# An antibody Fv against a C-type lysozyme inhibitor domain

The binder covers a patch of β-strands and flanking loops on its target, a C-type lysozyme inhibitor domain-containing protein. The strands present a largely hydrophobic face rich in isoleucine and methionine, while the loops offer a proline and several acidic side chains.

Target sequence: MARLVAFIAVLLTLTSYTAFADTHYKCVLTHSIQRPDGDDSAEVLNKDARVTDAGNTFTVSPDGMKTITSPELTDIIGQNNQPMKAGTANHLMYIHVQNSFVIANETEGYIYADCVKIDTK

Starting Fv: VH: QVQLVQSGAEVRKPGASTKVSCKASGYKFTKLNMHWVRQAPGQGLEWMGIIEVGNGDTTYAQKLQGRVTMTRDTSTSTVYMELSSLRSEDTAVYYCARLYRSPFGLFPFLGYWGQGTLVTVSS VL: QSVLTQPSSVSGTPGQRVTISCSGSSSFVGVGLVNWYQQLPGTAPKLLIYGNILRYSGVPDRFSGSKSGTSASLAISGLQSEDEADYYCAAVDSNGTWQVFGGGTKLTVL

Computed backbone of the complex, before any changes:
Amino acid sequence: MARLVAFIAVLLTLTSYTAFADTHYKCVLTHSIQRPDGDDSAEVLNKDARVTDAGNTFTVSPDGMKTITSPELTDIIGQNNQPMKAGTANHLMYIHVQNSFVIANETEGYIYADCVKIDTK
Amino acid sequence: QVQLVQSGAEVRKPGASTKVSCKASGYKFTKLNMHWVRQAPGQGLEWMGIIEVGNGDTTYAQKLQGRVTMTRDTSTSTVYMELSSLRSEDTAVYYCARLYRSPFGLFPFLGYWGQGTLVTVSS
Amino acid sequence: QSVLTQPSSVSGTPGQRVTISCSGSSSFVGVGLVNWYQQLPGTAPKLLIYGNILRYSGVPDRFSGSKSGTSASLAISGLQSEDEADYYCAAVDSNGTWQVFGGGTKLTVL
């Protein structure tokens, strides 16, 4: 009497997996400071910084050696109805908006902009 | 140091006008916009409108459209709010407040406020 | 009638944690950004929290903001007597108005 009903239940536990393909970018990394008196500054740090967009998170590589991964991002609407994805960790805001990825607080930020899709394979 | 210094308290009769000034210092006046917010006694904050200081363009709260005028004088770094056809319910403290956007234009807030100007409308 | 709804008052004793809610339509709180302002008696409002969750410079870390769905919240832990004030949420108005304030919440420290 061979009944394999228990092994069939194991196959049903692997359903509903959805995976987004990551999108890889080459971006221009700028360090920016925004002061209350309007005496702002900006410095390009790397014209070939890498960003991986996984949909609800992103990972940046400012120097090609270390990586920083955002927390889980949520959809929000900014000023002028600008859609974006944002999250917070360690007193920093992590933002994906248009073609840019930002890690910042109110006065200081690291902006990965002018991003161009790349094929890393 | 960013400062917003407003004109002094006023007493007005119903039907008159009032013009409150807000002198800005400590930043590049034309780079940042100015809001006006009022607060009736014992009541909450009410947004009145915004002036874009660089070009003079304005947007007013619908409730006040037709009675409020906001202007600026770039030579004195001063914003003005004029409210006409005053009623007793216009008795309030009037604040100017500077818009700031951080980080990098994404998250607007009113970071600097004037000290407030009490306008009393009484017969 | 305020577009954003806050309780009219809350109270607590020193050392307690209190929360102040701010709710509105999906058009304001649901998809927008929420700022929190503190107004001490006889003074202009000052910014505490912006972008739903970020503390403004100089604000103690016992102040925190959160947002879920159409509701935002300000939490104050380690309550102190100087926290007695009025608290306002504000959101971006989707009709082009720059800010929409809640009705305010009076916090009493017993």
């Amino acid at each position: 009497m061979a009944r394999l009903v228990a092994f069939i239940a194991v196959l049903l536990t692997l359903t509903s997996y959805t995976a987004f393909a990551d999108t890889h970018y080459k971006c221009v990394l700028t360090h920016s400071i925004q002061r209350p008196d309007g005496d702002d500054s900006a410095e390009v740090l790397n014209k070939d910084a890498r960003v991986t967009d996984a949909g609800n998170t992103f990972t940046v590589s400012p120097d090609g050696m270390k990586t920083i991964t955002s927390p889980e991002l949520t959809d929000i609407i900014g000023q002028n109805n600008q859609p974006m994805k944002a999250g917070t960790a360690n007193h920093l805001m992590y933002i994906h908006v248009q073609n840019s990825f930002v890690i910042a607080n109110e006065t200081e930020g690291y902006i990965y902009a002018d991003c161009v899709k790349i094929d890393t394979k | 140091q960013v400062q917003l210094v407003q004109s002094g308290a006023e007493v007005r009769k119903p039907g008159a006008s009032t013009k409150v000034s807000c002198k800005a210092s400590g930043y590049k006046f034309t780079k940042l916009n100015m809001h006006w917010v009022r607060q009736a006694p014992g009541q909450g904050l009410e947004w009145m409108g915004i002036i874009e200081v660089g070009n003079g363009d304005t947007t007013y709260a619908q409730k006040l459209q037709g009675r409020v005028t906001m202007t600026r004088d770039t030579s004195t770094s001063t914003v003005y709010m004029e409210l006409s056809s005053l009623r007793s319910e216009d008795t309030a403290v009037y604040y100017c407040a500077r818009l700031y956007r951080s980080p990098f234009g994404l998250f607007p807030f009113l970071g600097y406020w004037g000290q407030g100007t009490l306008v009393t409308v009484s017969s | 009638q305020s577009v954003l709804t806050q309780p009219s008052s809350v109270s607590g004793t020193p050392g307690q944690r209190v929360t102040i809610s701010c709710s509105g339509s999906s058009s304001f709180v649901g998809v927008g950004l929420v700022n929190w302002y503190q107004q001490l008696p006889g003074t202009a409002p000052k910014l505490l929290i912006y972008g739903n969750i970020l503390r403004y410079s100089g604000v103690p870390d016992r102040f925190s903001g959160s947002k879920s769905g159409t509701s935002a919240s300000l939490a104050i832990s380690g309550l102190q007597s100087e926290d007695e004030a009025d608290y306002y949420c504000a959101a971006v108005d989707s009709n082009g108005t720059w800010q929409v304030f809640g009705g305010g919440t009076k916090l009493t420290v017993l």

All structures and outcomes described here are predictions from a structural model, and none has been verified by measurement. Residues are numbered sequentially along each chain, not by an antibody scheme.

At the start, heavy-chain CDR-H3 lies across the strands and reaches target Q34 and P36. Light-chain CDR-L2 covers target T88, M93 and E106, and CDR-L1 meets target I77. Each design is made from, and compared with, the best one so far, called the working design.

## The light-chain side of the interface

In a word, the prediction for light-chain L33->T is worse. This CDR-L1 leucine only grazes target I77 and G78. The threonine variant has no reliable modelled pose, so contacts cannot explain the loss, and the leucine stays.

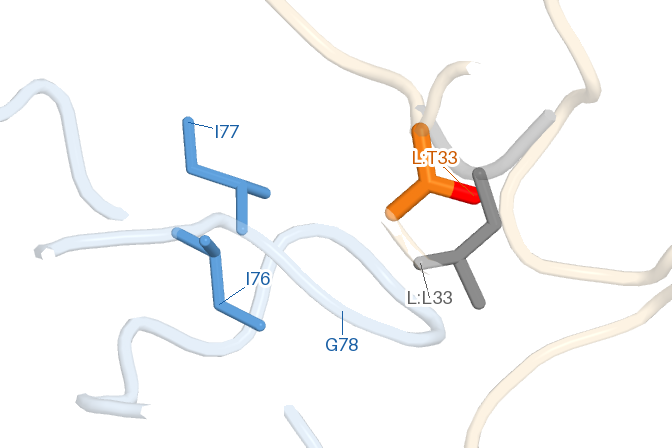
Light-chain L33->T beside target I76, I77 and G78, with the old side chain gray, the new one orange and target residues blue. In every panel, a dashed line is a polar contact in that particular model; the description keeps to bonds found in a majority of the models.

For the complex, light-chain Y50->R + G51->Y is predicted to reduce affinity. The framework tyrosine rests against target E106 and hydrogen-bonds to its backbone, while the CDR-L2 glycine makes no lasting contact. Arginine might seem a natural partner for glutamate, but the variant cannot be placed with confidence. Either losing the ring or crowding the glycine site could be responsible, and neither swap is kept.

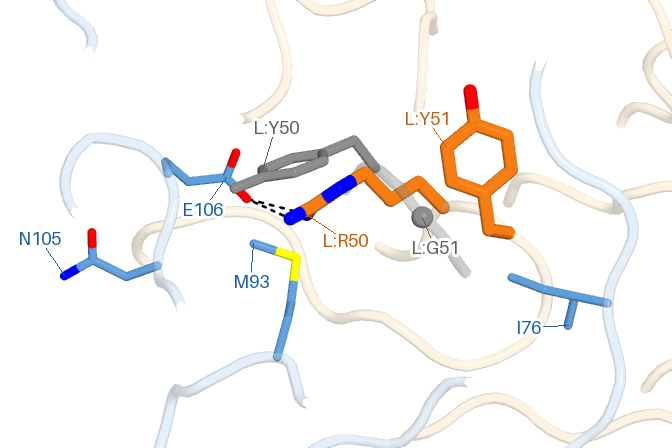
Light-chain Y50->R + G51->Y with target I76, M93, N105 and E106.

## CDR-H3 and the light-chain loops around the strand face

Heavy-chain Y100->W + light-chain L54->F is predicted to bind far more tightly than the working design. In CDR-H3, the tyrosine's hydrogen bond to the target Q34 backbone gives way to tryptophan packing along target Q34, R35 and P36. In CDR-L2, phenylalanine keeps the leucine's contact with target M93 and adds target T88. Elsewhere, light-chain I53 reaches target G87, and light-chain S94 forms a backbone hydrogen bond with target N80. The broader rings plausibly bury more surface, though their contributions cannot be separated. Both swaps enter the working design.

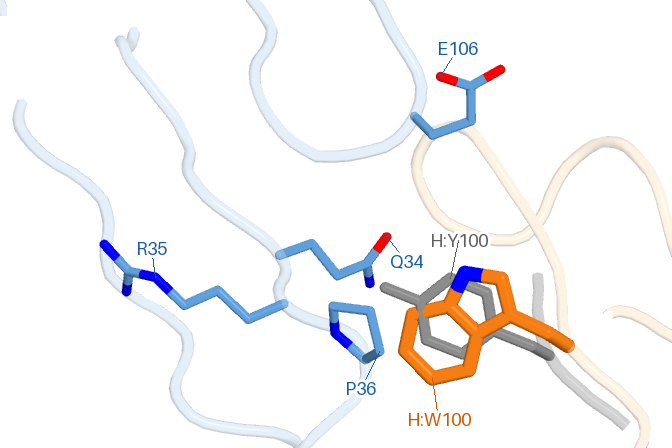
Heavy-chain Y100->W with target Q34, R35, P36 and E106.

Summed up briefly, heavy-chain S102->F + F107->Y is computed to be far worse. The new phenylalanine lies against target M93, N105 and E106 but lacks the serine's hydrogen bond to the target E106 backbone. The ring at heavy-chain 107 leaves hydrophobic target I76, M84 and I95 for polar Q79, perhaps because its added hydroxyl is costly to bury. Heavy-chain F104 also loses its hold on target Q34. The pair is dropped.

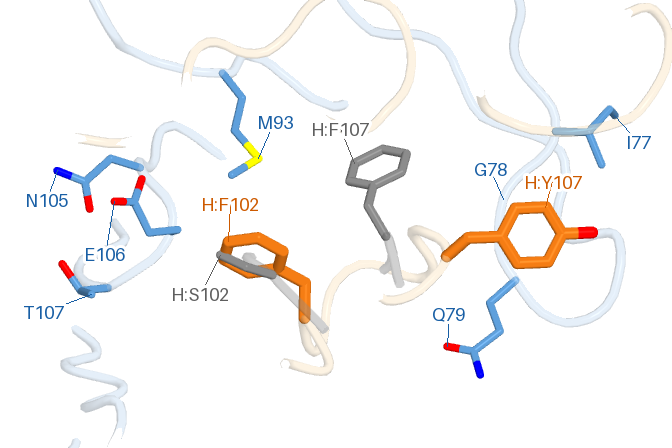
Heavy-chain S102->F + F107->Y with target residues including Q79, M93, N105 and E106.

In the modelled complex, light-chain L33->I + F54->Y is an affinity-reducing change. Isoleucine settles against target G78, which leucine only brushes. Tyrosine retains target T88 and M93 and adds a hydrogen bond to the target G87 backbone. These apparent gains do not explain the result, and the working design stands.

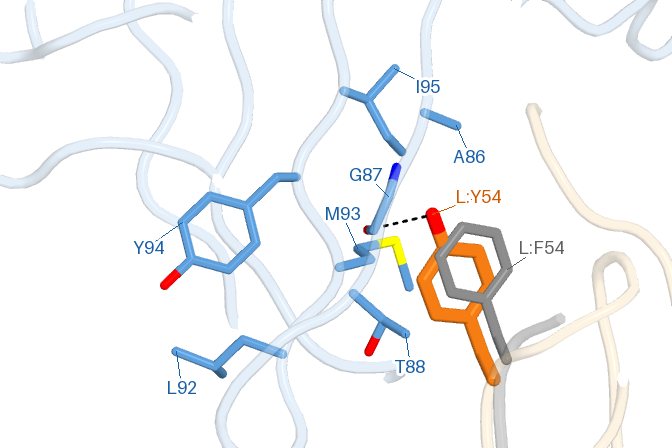
Light-chain F54->Y with target G87, T88, M93 and their neighbours.

The heavy-chain F104->A variant is expected to bind about as tightly as the working design. This is surprising, since the phenylalanine touches target Q34, A104, E108, G109 and I111, whereas alanine only skims Q34 and I111. New backbone hydrogen bonds, from heavy-chain R101 to target Q34 and from heavy-chain G105 to target Q79, may compensate. The phenylalanine is retained.

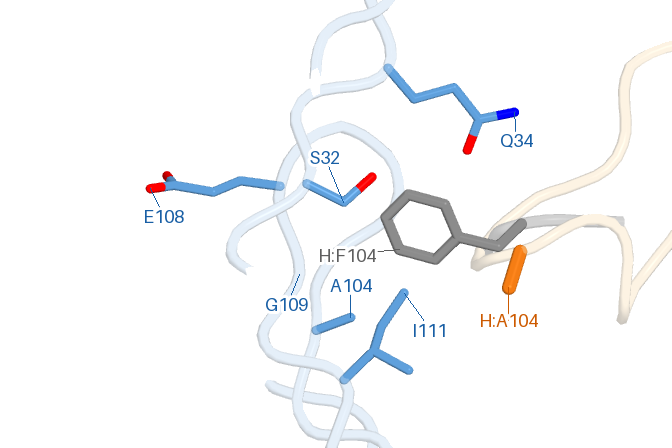
Heavy-chain F104->A with target S32, Q34, A104, E108, G109 and I111.

## The margins of CDR-H3 and CDR-L3

The one-word prediction for heavy-chain F109->Y is better. The phenylalanine has no stable target contact, and tyrosine just reaches target E106. A hydroxyl may suit this polar margin, but the contacts explain little: heavy-chain W100 loses its contact with target R35, and light-chain S57 loses a hydrogen bond to target E106. The swap is carried forward.

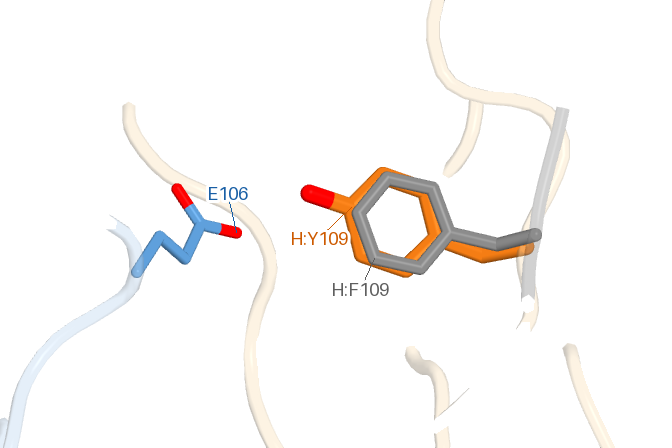
Heavy-chain F109->Y beside target E106.

For the bound Fv, light-chain V92->K is predicted to be affinity-neutral. Neither side chain engages the target from this CDR-L3 position, which probably explains the tolerance. Heavy-chain W100 regains target R35, while heavy-chain S102 stops packing against target E106. The valine stays.

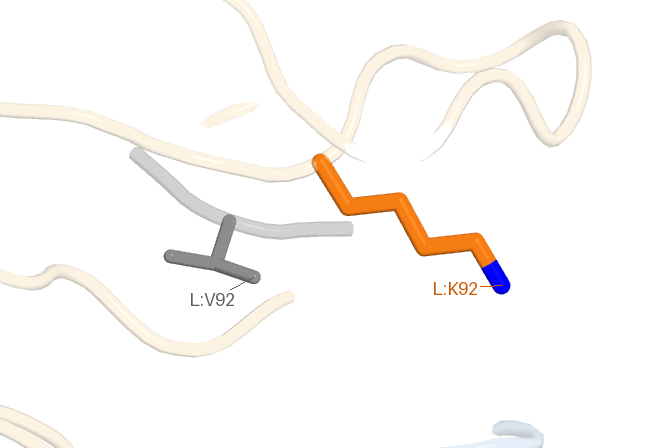
Light-chain V92->K, with no target residue near enough to be drawn.

## The hydrophobic centre and its rim

Heavy-chain F107->W + light-chain F54->Y is modelled as binding far less tightly than the working design. Tryptophan keeps target M84 and I95 but loses target I76, and tyrosine touches target T88 and M93 just as phenylalanine does. The larger indole may fit poorly, or the hydroxyl may be unwelcome, but such modest contact changes hardly account for so large a drop. Neither swap is adopted.

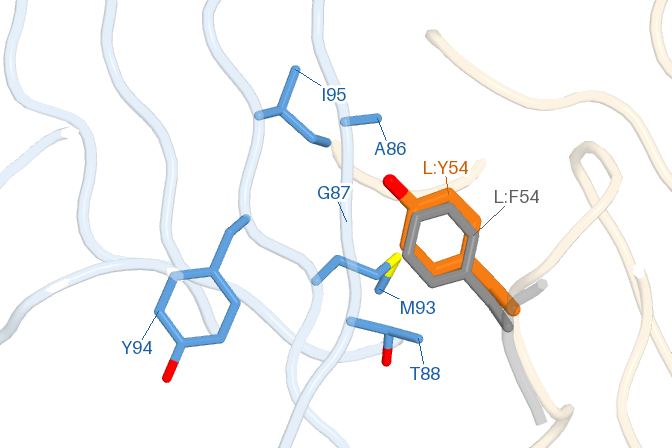
Light-chain F54->Y with target residues including T88, M93 and I95.

Put briefly, the prediction for light-chain N52->M + F54->L is far worse. Methionine loses the asparagine's faint contact with target I76, and the return to leucine gives up target T88. Further off, heavy-chain R98 and S102 lose hydrogen bonds to the backbones of target P36 and E106, although heavy-chain R101 gains a salt bridge to target D40. Thinner CDR-L2 packing may contribute to the loss, and the working design is unchanged.

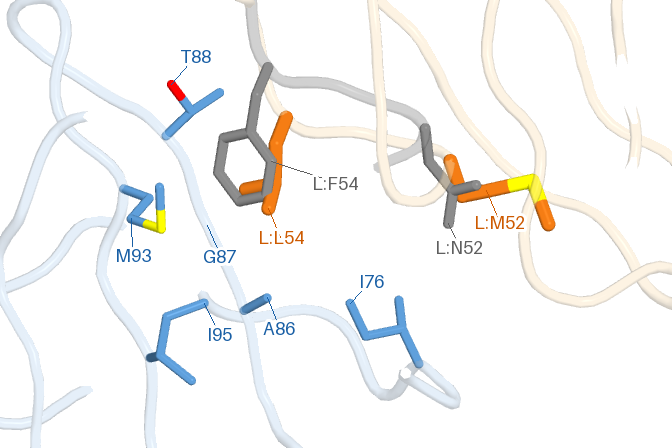
Light-chain N52->M + F54->L with target I76, T88, M93 and nearby residues.

In the complex, heavy-chain G105->A + Y109->K is computed to reduce affinity sharply. Alanine trades the glycine's light touch on target Q34 and Q79 for packing against target I95. Lysine, like tyrosine, only brushes target E106 and forms no salt bridge with it. Heavy-chain R98 and S102 again lose their hydrogen bonds, while heavy-chain K28 engages target P36 and D39. CDR-H3 may need the flexible glycine or the aromatic ring to hold its shape, and both remain.

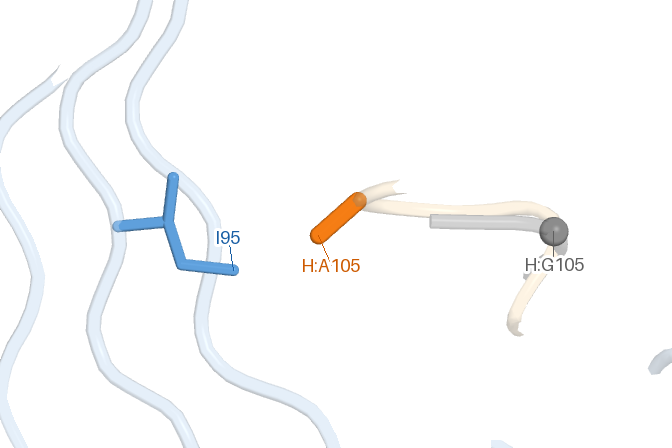
Heavy-chain G105->A near target I95, with the old binder overlaid on the new pose.

Heavy-chain R101->K + light-chain G32->N is predicted to bind more tightly than the working design. Lysine, like arginine, only skirts target Q34 and Q79. In CDR-L1, where glycine makes no steady contact, asparagine rests on target I77 and hydrogen-bonds to target N81. That is a plausible source of the gain, though neither swap is tested alone. Heavy-chain K28 also gains a backbone hydrogen bond with target P36 and a salt bridge to target D39, while heavy-chain F107 loses target I76. The hydrogen bonds from heavy-chain R98 and S102 disappear here too, so they seem dispensable. Both swaps join the working design.

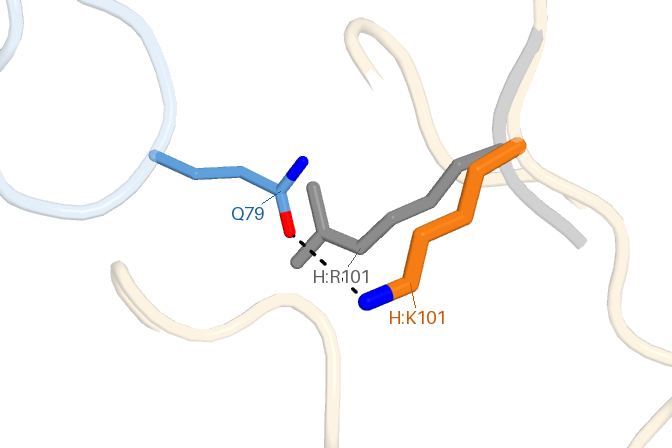
Heavy-chain R101->K beside target Q79.

The short verdict on heavy-chain F107->Y + light-chain N32->F is a much worse prediction. Tyrosine keeps target I95 but shifts from target M84 to M93, and heavy-chain P103 loses target M93 and I95. The CDR-L1 phenylalanine makes neither of the asparagine's contacts with target I77 and N81. Disturbed central packing and a lost polar contact could each matter. The pair is set aside.

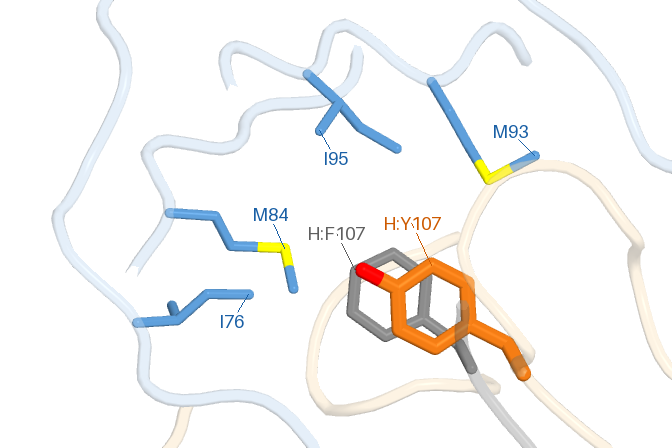
Heavy-chain F107->Y with target I76, M84, M93 and I95.

For the modelled complex, heavy-chain R98->G + L106->T lowers affinity. Glycine removes the arginine's packing against target P36. Threonine gives up the leucine's contact with target I95 and only grazes target Q79, and heavy-chain K28 lets go of the target's acidic loop. The smaller side chains probably leave CDR-H3 less well supported, and they are not kept.

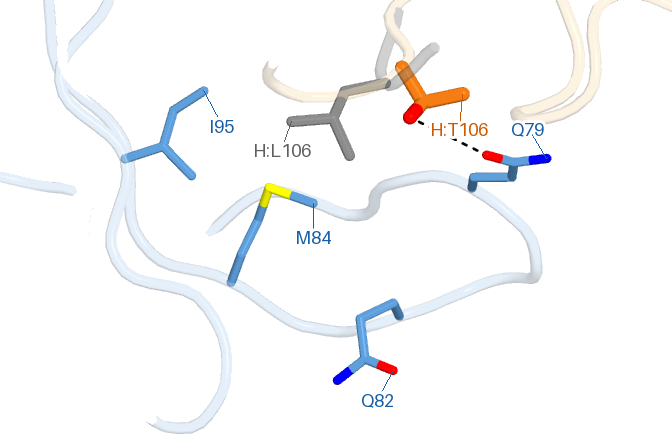
Heavy-chain L106->T with target Q79, Q82, M84 and I95.

Heavy-chain P108->G + light-chain F54->L is expected to bind far less tightly than the working design. Glycine loses the proline's contact with target Q79, and leucine again holds target M93 without T88. Heavy-chain F107 also slips off target I95, and light-chain N32 off target I77. A looser CDR-H3, a smaller CDR-L2 side chain or both may be the cause. Neither swap is carried forward.

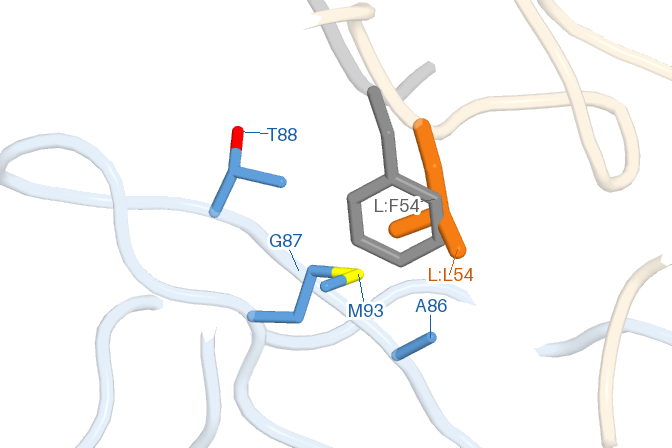
Light-chain F54->L with target A86, G87, T88 and M93.

## The whole interface

The best design carries heavy-chain Y100->W + R101->K + F109->Y and light-chain G32->N + L54->F. It is predicted to be far better than the starting Fv, and its interface is modelled with confidence.

Final Fv: VH: QVQLVQSGAEVRKPGASTKVSCKASGYKFTKLNMHWVRQAPGQGLEWMGIIEVGNGDTTYAQKLQGRVTMTRDTSTSTVYMELSSLRSEDTAVYYCARLWKSPFGLFPYLGYWGQGTLVTVSS VL: QSVLTQPSSVSGTPGQRVTISCSGSSSFVGVNLVNWYQQLPGTAPKLLIYGNIFRYSGVPDRFSGSKSGTSASLAISGLQSEDEADYYCAAVDSNGTWQVFGGGTKLTVL

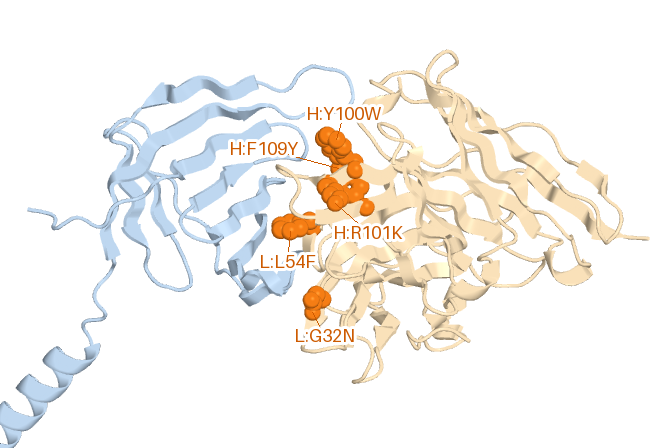
The whole final complex, with the target pale blue, the binder pale orange and side chains that differ from the start as orange spheres.

The predictions favor broad aromatic packing: tryptophan at heavy-chain 100 along target Q34 to P36, together with phenylalanine at light-chain 54 over target T88 and M93. Heavy-chain P103, L106 and F107 supply nonpolar cover for target M84, M93 and I95. Heavy-chain F104 touches a wide area, yet alanine does about as well there.

At the rim, the predictions favor side chains able to make polar contacts. These include tyrosines at heavy-chain 109 and light-chain 50 near target E106, and asparagine at light-chain 32 facing target N81, which is favored in combination with heavy-chain K101. Heavy-chain K28 and K31 pair with target D39 and D40, although neither is varied.

The predictions disfavor designs with tyrosine or tryptophan at heavy-chain 107, leucine or tyrosine at light-chain 54, β-branched residues at light-chain 33, or glycine at heavy-chain 98 or 108. Most of that evidence comes from paired swaps, so the blame on any one residue is tentative. Overall, they favor keeping the centre snug and nonpolar, with hydrogen-bonding groups placed around its edge.